The target was a penicillin-binding protein transpeptidase domain-containing protein from Enterobacteriaceae.

Target sequence: MLYQSYPQAERAVPARAAYMTLWTMQQVVQRGTGRQLGAKYPGLHLAGKTGTTNNNVDTWFAGIDGSQVTITWVGRDNNQPTKLYGASGAMSIYQRYLANQTPTPLVLTVPEDVVDMGVDSNGNFVCSGGMRSLPVWTTQPDALCRQGEMMQQQQLQQQEAKNPFNQSGQQQQQQQQQQQQQPPKQQEKSDGVAGWIKDMFGSN

Starting nanobody, numbered sequentially along the chain: QVQLQESGGGLVQPGGSLRLSCAASGSISSFDAMGWYRQPPGKQREWVATITRRGTIDYADSVKGRFAISRDNAKNTVYLQMNDLKPEDTAVYYCNAQKLFNNSWGQGTQVTVSS

Computed backbone of the complex, before any changes:
Amino acid sequence: MLYQSYPQAERAVPARAAYMTLWTMQQVVQRGTGRQLGAKYPGLHLAGKTGTTNNNVDTWFAGIDGSQVTITWVGRDNNQPTKLYGASGAMSIYQRYLANQTPTPLVLTVPEDVVDMGVDSNGNFVCSGGMRSLPVWTTQPDALCRQGEMMQQQQLQQQEAKNPFNQSGQQQQQQQQQQQQQPPKQQEKSDGVAGWIKDMFGSN
Amino acid sequence: QVQLQESGGGLVQPGGSLRLSCAASGSISSFDAMGWYRQPPGKQREWVATITRRGTIDYADSVKGRFAISRDNAKNTVYLQMNDLKPEDTAVYYCNAQKLFNNSWGQGTQVTVSS
């Protein structure tokens, strides 16, 4: 061993911000633009981010396992385009580097007040089921999912009221008290976490 | 720094079973994960299995269905039950403890699968 140093750490960002960033980067490798890498190392839960500069002059990949952060880069000396994207350029170099290492799983420590919550297809939190699970920073997860289920129920009631072929009960005016119609519910953009994740997986 | 000591290795015939143990000098519940790795003769050390503090378990594809990792927090010990052993499982097996980017390793125990 020619040289060894031990890590010295200084907290530069809140634990919640670091966790959310790393968790999102794990999704890039698991199901996003880095999924080729994730398929090779499924149990390691690698985190990563691909990058391609203007006109494909350079590609970058930032890769994180349980032992190190690694940055790889592919470019040409004359700045001519490489015709590569991050997944086929710099990430392939990272994958070859890992084959000569002993990579370790990236295990994230869940911060206080971060919980996994289900969301429906409209971005509402739900108390059970859900289309997918997202980490959420909250001290009141039950209140959030109950509010989300109320919004889901309001959306269904709006949909039923507009349907010209309303089913049973259509013969009679609503026996139920007509619930106070809230102003037409505008689908608010979900808090930045859900919107950011959609952008992450919907673009390359 | 935690000390890790593996035991339970040895010679076994193909199809046989072994149970490896990893005793830690301190509380294993303080680490983010405990794991097993192996170094086959002439090859790089490779990951085998991990169990996290929360109990999430992952295996390498080559051992999935044949190996089982478990832990006993009261005894500060991690186990690897190895069933249906094959000659390609021959390796030095290492225990690992992870906390953030800090990894502690044991000295290894030899497992040899041969007729």

All structures and binding outcomes were computed, and none was measured.

## Step 1: D32N, R54K and F101I

In the binder, D32 lay against target V107 and hydrogen-bonded to T109, R54 grazed target V110, and F101 rested on target I64 and G66 to V69. The variant replacing all three behaved in prediction as a severely compromised binder. It could not be placed reliably on the target. Losing the aspartate's charge or the broad aromatic ring may have mattered, but the effects were inseparable.

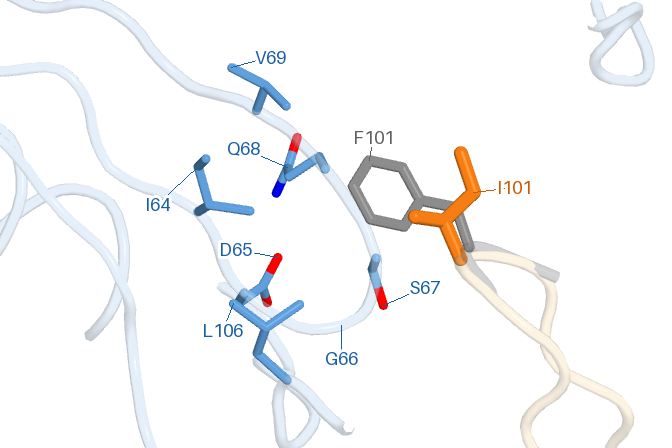
F101I laid onto the earlier pose near target I64 and G66 to V69, with the old side chain gray, the new one orange and the target blue. Here and below, any dashes link polar atoms that lie close in one sampled model; the text follows the consensus of the predictions, so the two can differ.

## Step 2: T52P, D58L and F101S

These replacements altered F101 and two CDR2 residues: T52, which touched target V107, and D58, which met target G43 and hydrogen-bonded to H45. Predicted affinity declined steeply, and no dependable complex emerged. Leucine cannot supply a side-chain hydrogen bond, serine offers little packing surface and proline constrains the backbone, so each was a plausible cause.

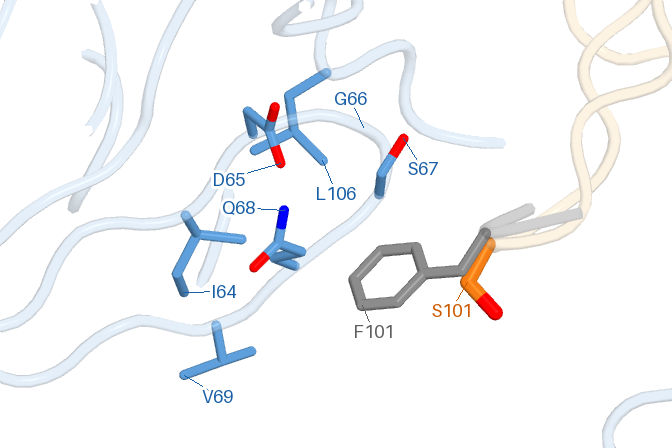
F101S beside target I64 and G66 to V69.

## Step 3: S30R and N102Q

Neither binder S30, in CDR1, nor N102, in CDR3, had a persistent target contact. Replacing both probably improved binding, according to the model, and the variant became the current lead. R30 still made no lasting contact, while Q102 brushed target G66 and binder F101 gained a hydrogen bond with G66, backbone to backbone. CDR3 may have settled more favorably, although neither replacement was tested alone.

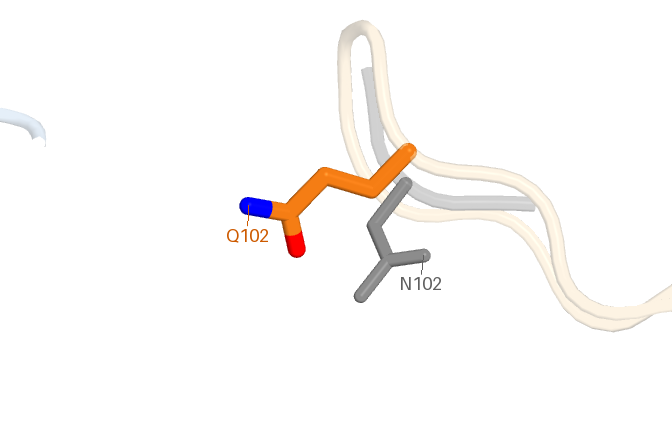
N102Q, with no target residue near enough to be drawn.

## Step 4: D58E, Q102E and N103H

Binder D58 was hydrogen-bonded to target H45, N103 was bonded to target S67, and Q102 skimmed target G66. The computed outcome of replacing them was an improvement, and all three changes entered the current lead.

E58 kept the H45 bond and also reached target G43. H103 bonded to S67 and the G66 backbone and lay against target S67 and T104, while E102 only grazed target P7. The longer acid and the polar ring apparently added packing without sacrificing hydrogen bonds. This may have outweighed the loss of the binder's F101 backbone bond and its T50 contact with target P105.

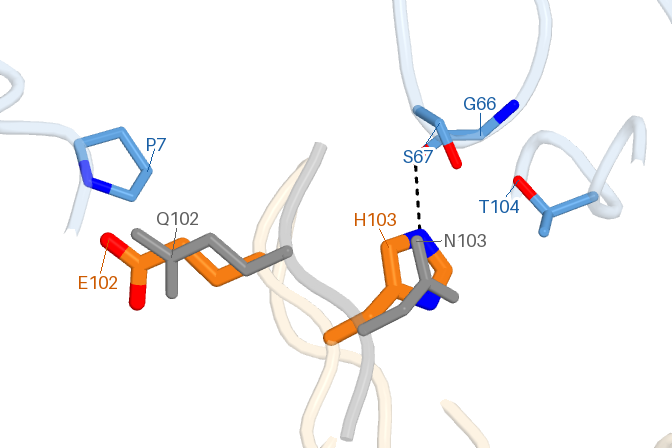
N103H and Q102E with target P7, G66, S67 and T104.

## Step 5: D32Y and R54K

Binder D32 still engaged target V107 and T109, and R54 just reached target V110. With these replacements, the nanobody was expected to bind far worse. Its position on the target became uncertain. A bulky tyrosine may not have suited the site of the small acid, but R54K, shared with step 1, could not be excluded as the cause.

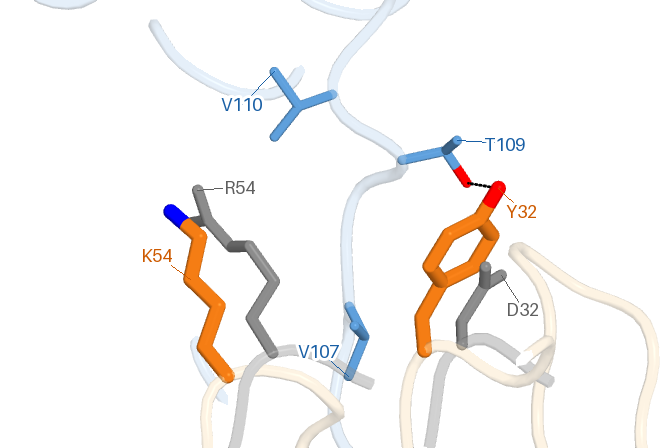
D32Y and R54K near target V107, T109 and V110.

## Step 6: A33M, Q98M and H103T

Binder A33 sat against target V107, Q98 hydrogen-bonded to the target backbone at G66 and P105, and H103 engaged target G66, S67 and T104. Replacing them greatly weakened predicted binding and left no credible docking arrangement. Methionine lacks the glutamine amide needed for those backbone bonds, although crowding at 33 or the shorter reach of threonine could also have contributed.

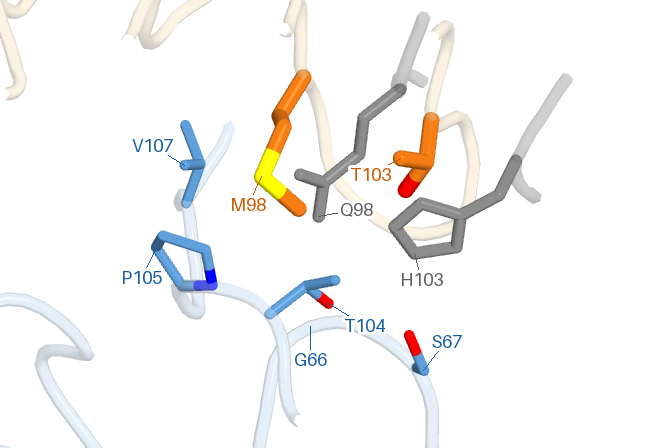
Q98M and H103T near target G66, S67, T104 and P105.

## Step 7: R54E, I57T and H103N

This step changed binder R54, at the edge of target V110, and I57, which had no regular contact, and returned H103, beside target G66, S67 and T104, to asparagine. The variant was modelled as a much poorer binder. Neither E54 nor T57 engaged the target, and N103 kept only the S67 bond. The missing histidine contacts probably contributed, but asparagine had served in earlier leads, so the CDR2 changes were also suspect.

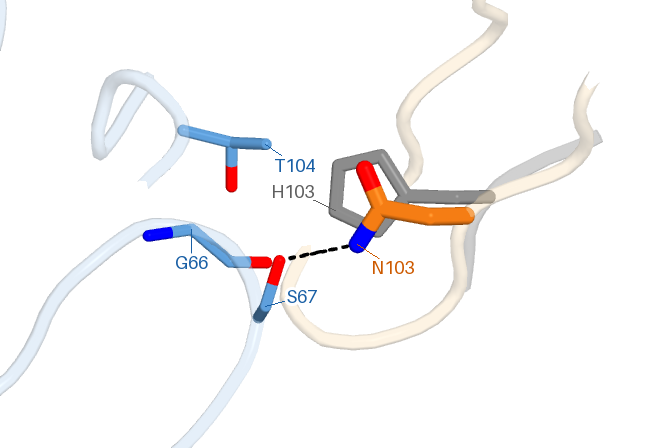
H103N with target G66, S67 and T104.

## Step 8: R54Y and E102Q

Both binder residues were peripheral, R54 grazing target V110 and E102 grazing target P7. For this variant the predicted affinity improved, and it became the current lead. Y54 lay against V110 and hydrogen-bonded to its backbone, and binder T50 regained target P105. Since Q102 touched P7 as lightly as E102 had, the likelier contributor was tyrosine, whose ring suits a nonpolar valine and whose hydroxyl can bond to exposed backbone.

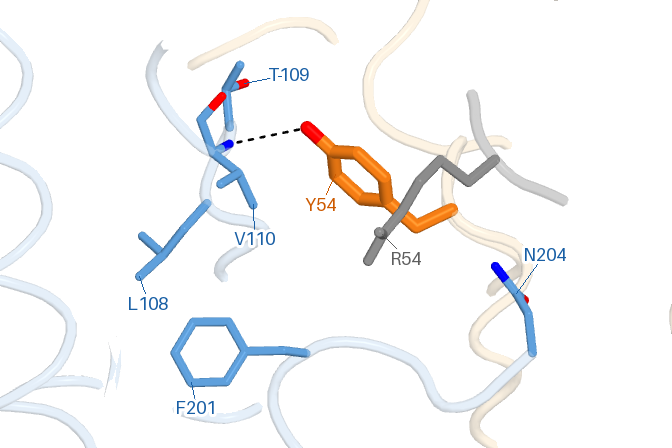
R54Y near target L108, T109 and V110.

## Step 9: E58L and F101Y

Binder E58 met target G43 and bonded to H45, while F101 covered target S67 to V69. Replacing the pair was predicted to impair binding severely. The nanobody shifted, leaving L58 in faint contact with target H45, P105 and V107, and Y101 with S67 alone. Binder Q1 gained a bond to target Q4 and Y54 reached target T109, but binder R45 and Y54 lost their bonds to target T102 and V110. Removing the acid or adding a hydroxyl to the ring may have unseated the interface.

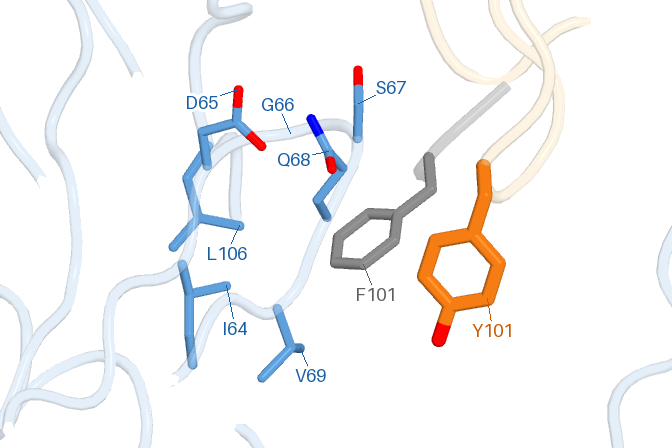
F101Y beside target I64 and G66 to V69.

## Step 10: Y54F, T56Q and L100I

Binder Y54 was bonded to target V110, T56 had no stable contact, and L100 brushed target G66. The computed result of these replacements was a large decline, with no trustworthy placement of the binder. Phenylalanine lacks the hydroxyl available for the V110 bond, but the earlier leads had docked without that bond, so the other replacements may have shared responsibility.

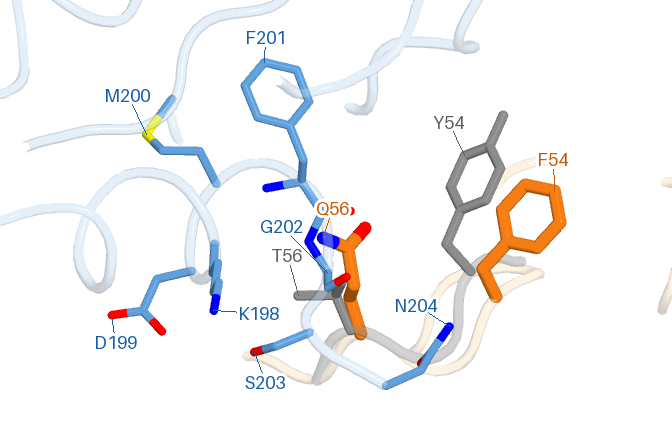
Y54F and T56Q laid onto the earlier pose near target K198 to N204.

## Step 11: T56G and F101M

Binder T56 lay clear of the target, whereas F101 rested on target S67 to V69. With both replaced, binding was expected to be far worse. M101 nevertheless covered target G66 to V69, and binder Q102 settled against target P7, but the unchanged Y54 lost its hold on target V110. Glycine may have loosened CDR2, or flexible methionine may have supported the complex less well than a rigid ring.

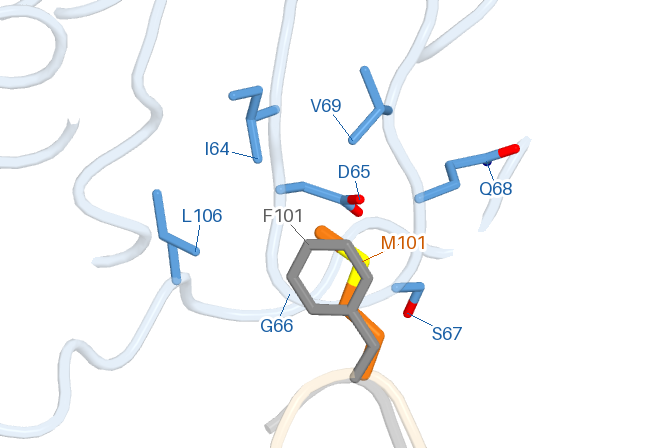
F101M beside target I64 and G66 to V69.

## Step 12: D32Q, T50I and L100V

Binder D32 hydrogen-bonded to target T109, T50 touched target P105, and L100 skimmed target G66. These replacements sharply weakened modelled binding, and no reliable pose was found. Glutamine is longer than aspartate and uncharged, and may have disturbed the T109 bond, though the added bulk at 50 or the trimmed side chain at 100 could equally have mattered.

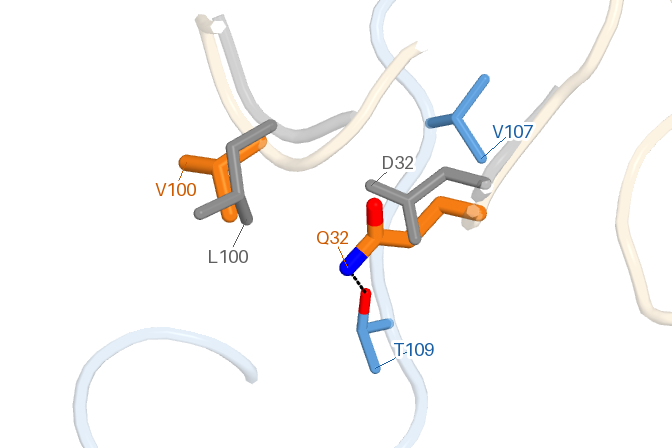
D32Q and L100V near target V107 and T109.

## Step 13: Y54G, I57K and H103P

Binder Y54 held target V110, I57 made no consistent contact, and H103 engaged target G66, S67 and T104. The variant behaved computationally as a badly compromised binder. G54 and K57 made no steady contact, and P103 scarcely reached S67. The nanobody moved, gaining some contacts but losing the bonds from its R45 and Q98 to target T102 and P105. Removing the polar rings from both loops probably loosened the whole arrangement.

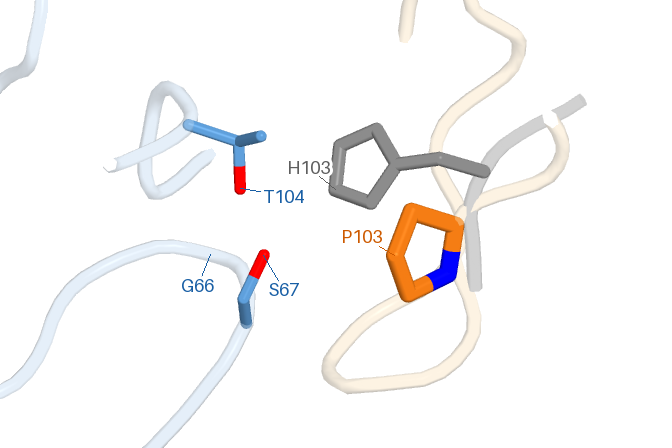
H103P with target G66, S67 and T104.

## Step 14: Y54F and E58M

Binder Y54 bonded to the target's V110 backbone, and E58 to target H45. For the doubly replaced variant, predicted affinity declined, though less steeply than in the other losses. F54 lay against target T109 and M58 against H45 and P105, both without hydrogen bonds, and binder T50 and Q98 lost their P105 contacts. Nonpolar packing apparently could not make up for the polar interactions.

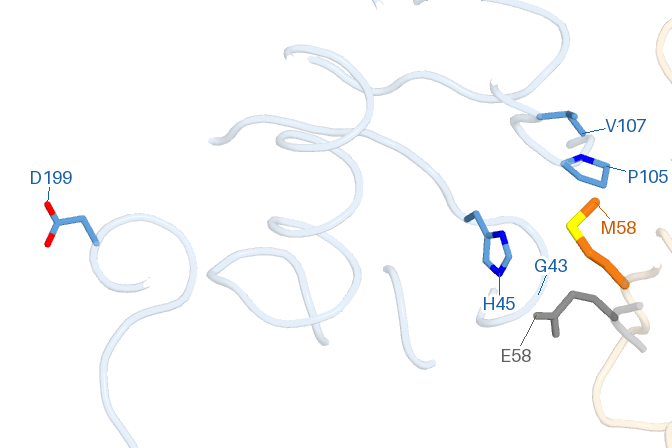
E58M near target G43, H45, P105 and V107.

## Step 15: D32E, Y54F and F101Y

Binder D32 and Y54 bonded to target T109 and V110 respectively, and F101 lay on target S67 to V69. Together the replacements were predicted to impair binding greatly, and the complex could not be modelled with confidence. Each was chemically conservative, suggesting that side-chain length or hydroxyl placement mattered at one or more of these sites.

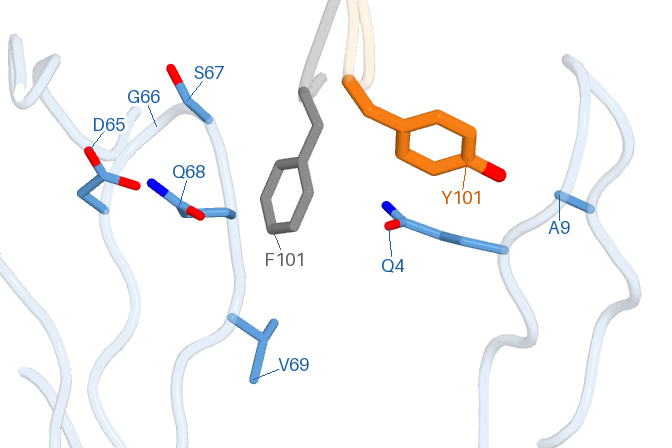
F101Y laid onto the earlier pose near target D65 to V69.

## Step 16: D32P, Q98V and F101L

Binder D32 bonded to target T109, Q98 to the target's P105 backbone, and F101 covered target S67 to V69. The computed outcome of replacing them was a steep decline, again without a convincing pose. Proline and valine side chains cannot form those bonds, and leucine lacks the flat aromatic face, so several losses may have compounded.

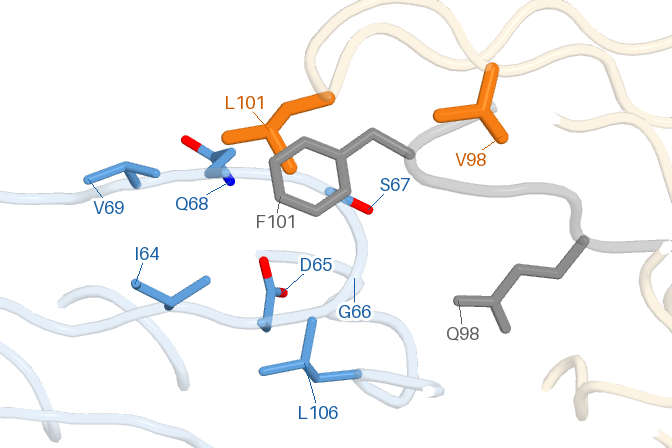
F101L and Q98V near target G66 to V69 and L106.

## What the predictions favored

The best design came from step 8 and differed from the start by S30R, R54Y, D58E, N102Q and N103H. It was predicted to bind far better than the starting nanobody, with a moderately confident interface.

Final sequence: QVQLQESGGGLVQPGGSLRLSCAASGSISRFDAMGWYRQPPGKQREWVATITRYGTIEYADSVKGRFAISRDNAKNTVYLQMNDLKPEDTAVYYCNAQKLFQHSWGQGTQVTVSS

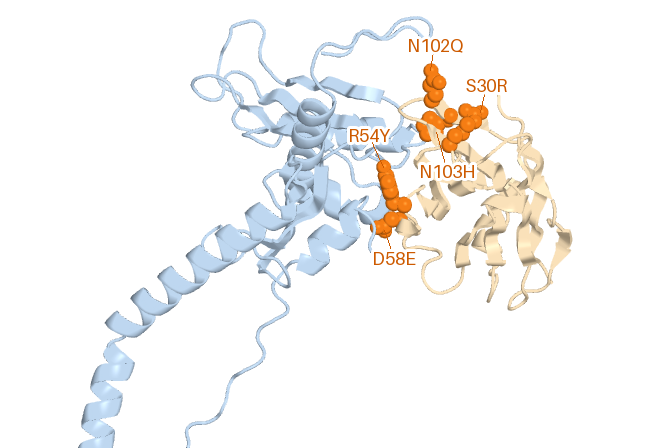
The final complex, with the target pale blue, the binder pale orange and side chains differing from the start as orange spheres.

The predictions favored a binder lying along the target's loop from T102 to V110. Framework residues Y37, R45 and W47, never varied, covered target T102, T104, P105, G43 and L44, while binder T50 and T52 met target P105 and V107.

Around this surface, the models favored polar side chains of suitable reach: aspartate at 32 for target T109, tyrosine at 54 for V110, glutamate at 58 for H45, glutamine at 98 for the P105 backbone, and histidine at 103 for G66 and S67. Phenylalanine was preferred at 101, against target S67 to V69.

The changes to avoid were nonpolar replacements of these hydrogen-bonding residues and any departure from D32 or F101, all of which accompanied weaker predicted binding. Because every step combined replacements, these preferences remained inferences about the individual positions.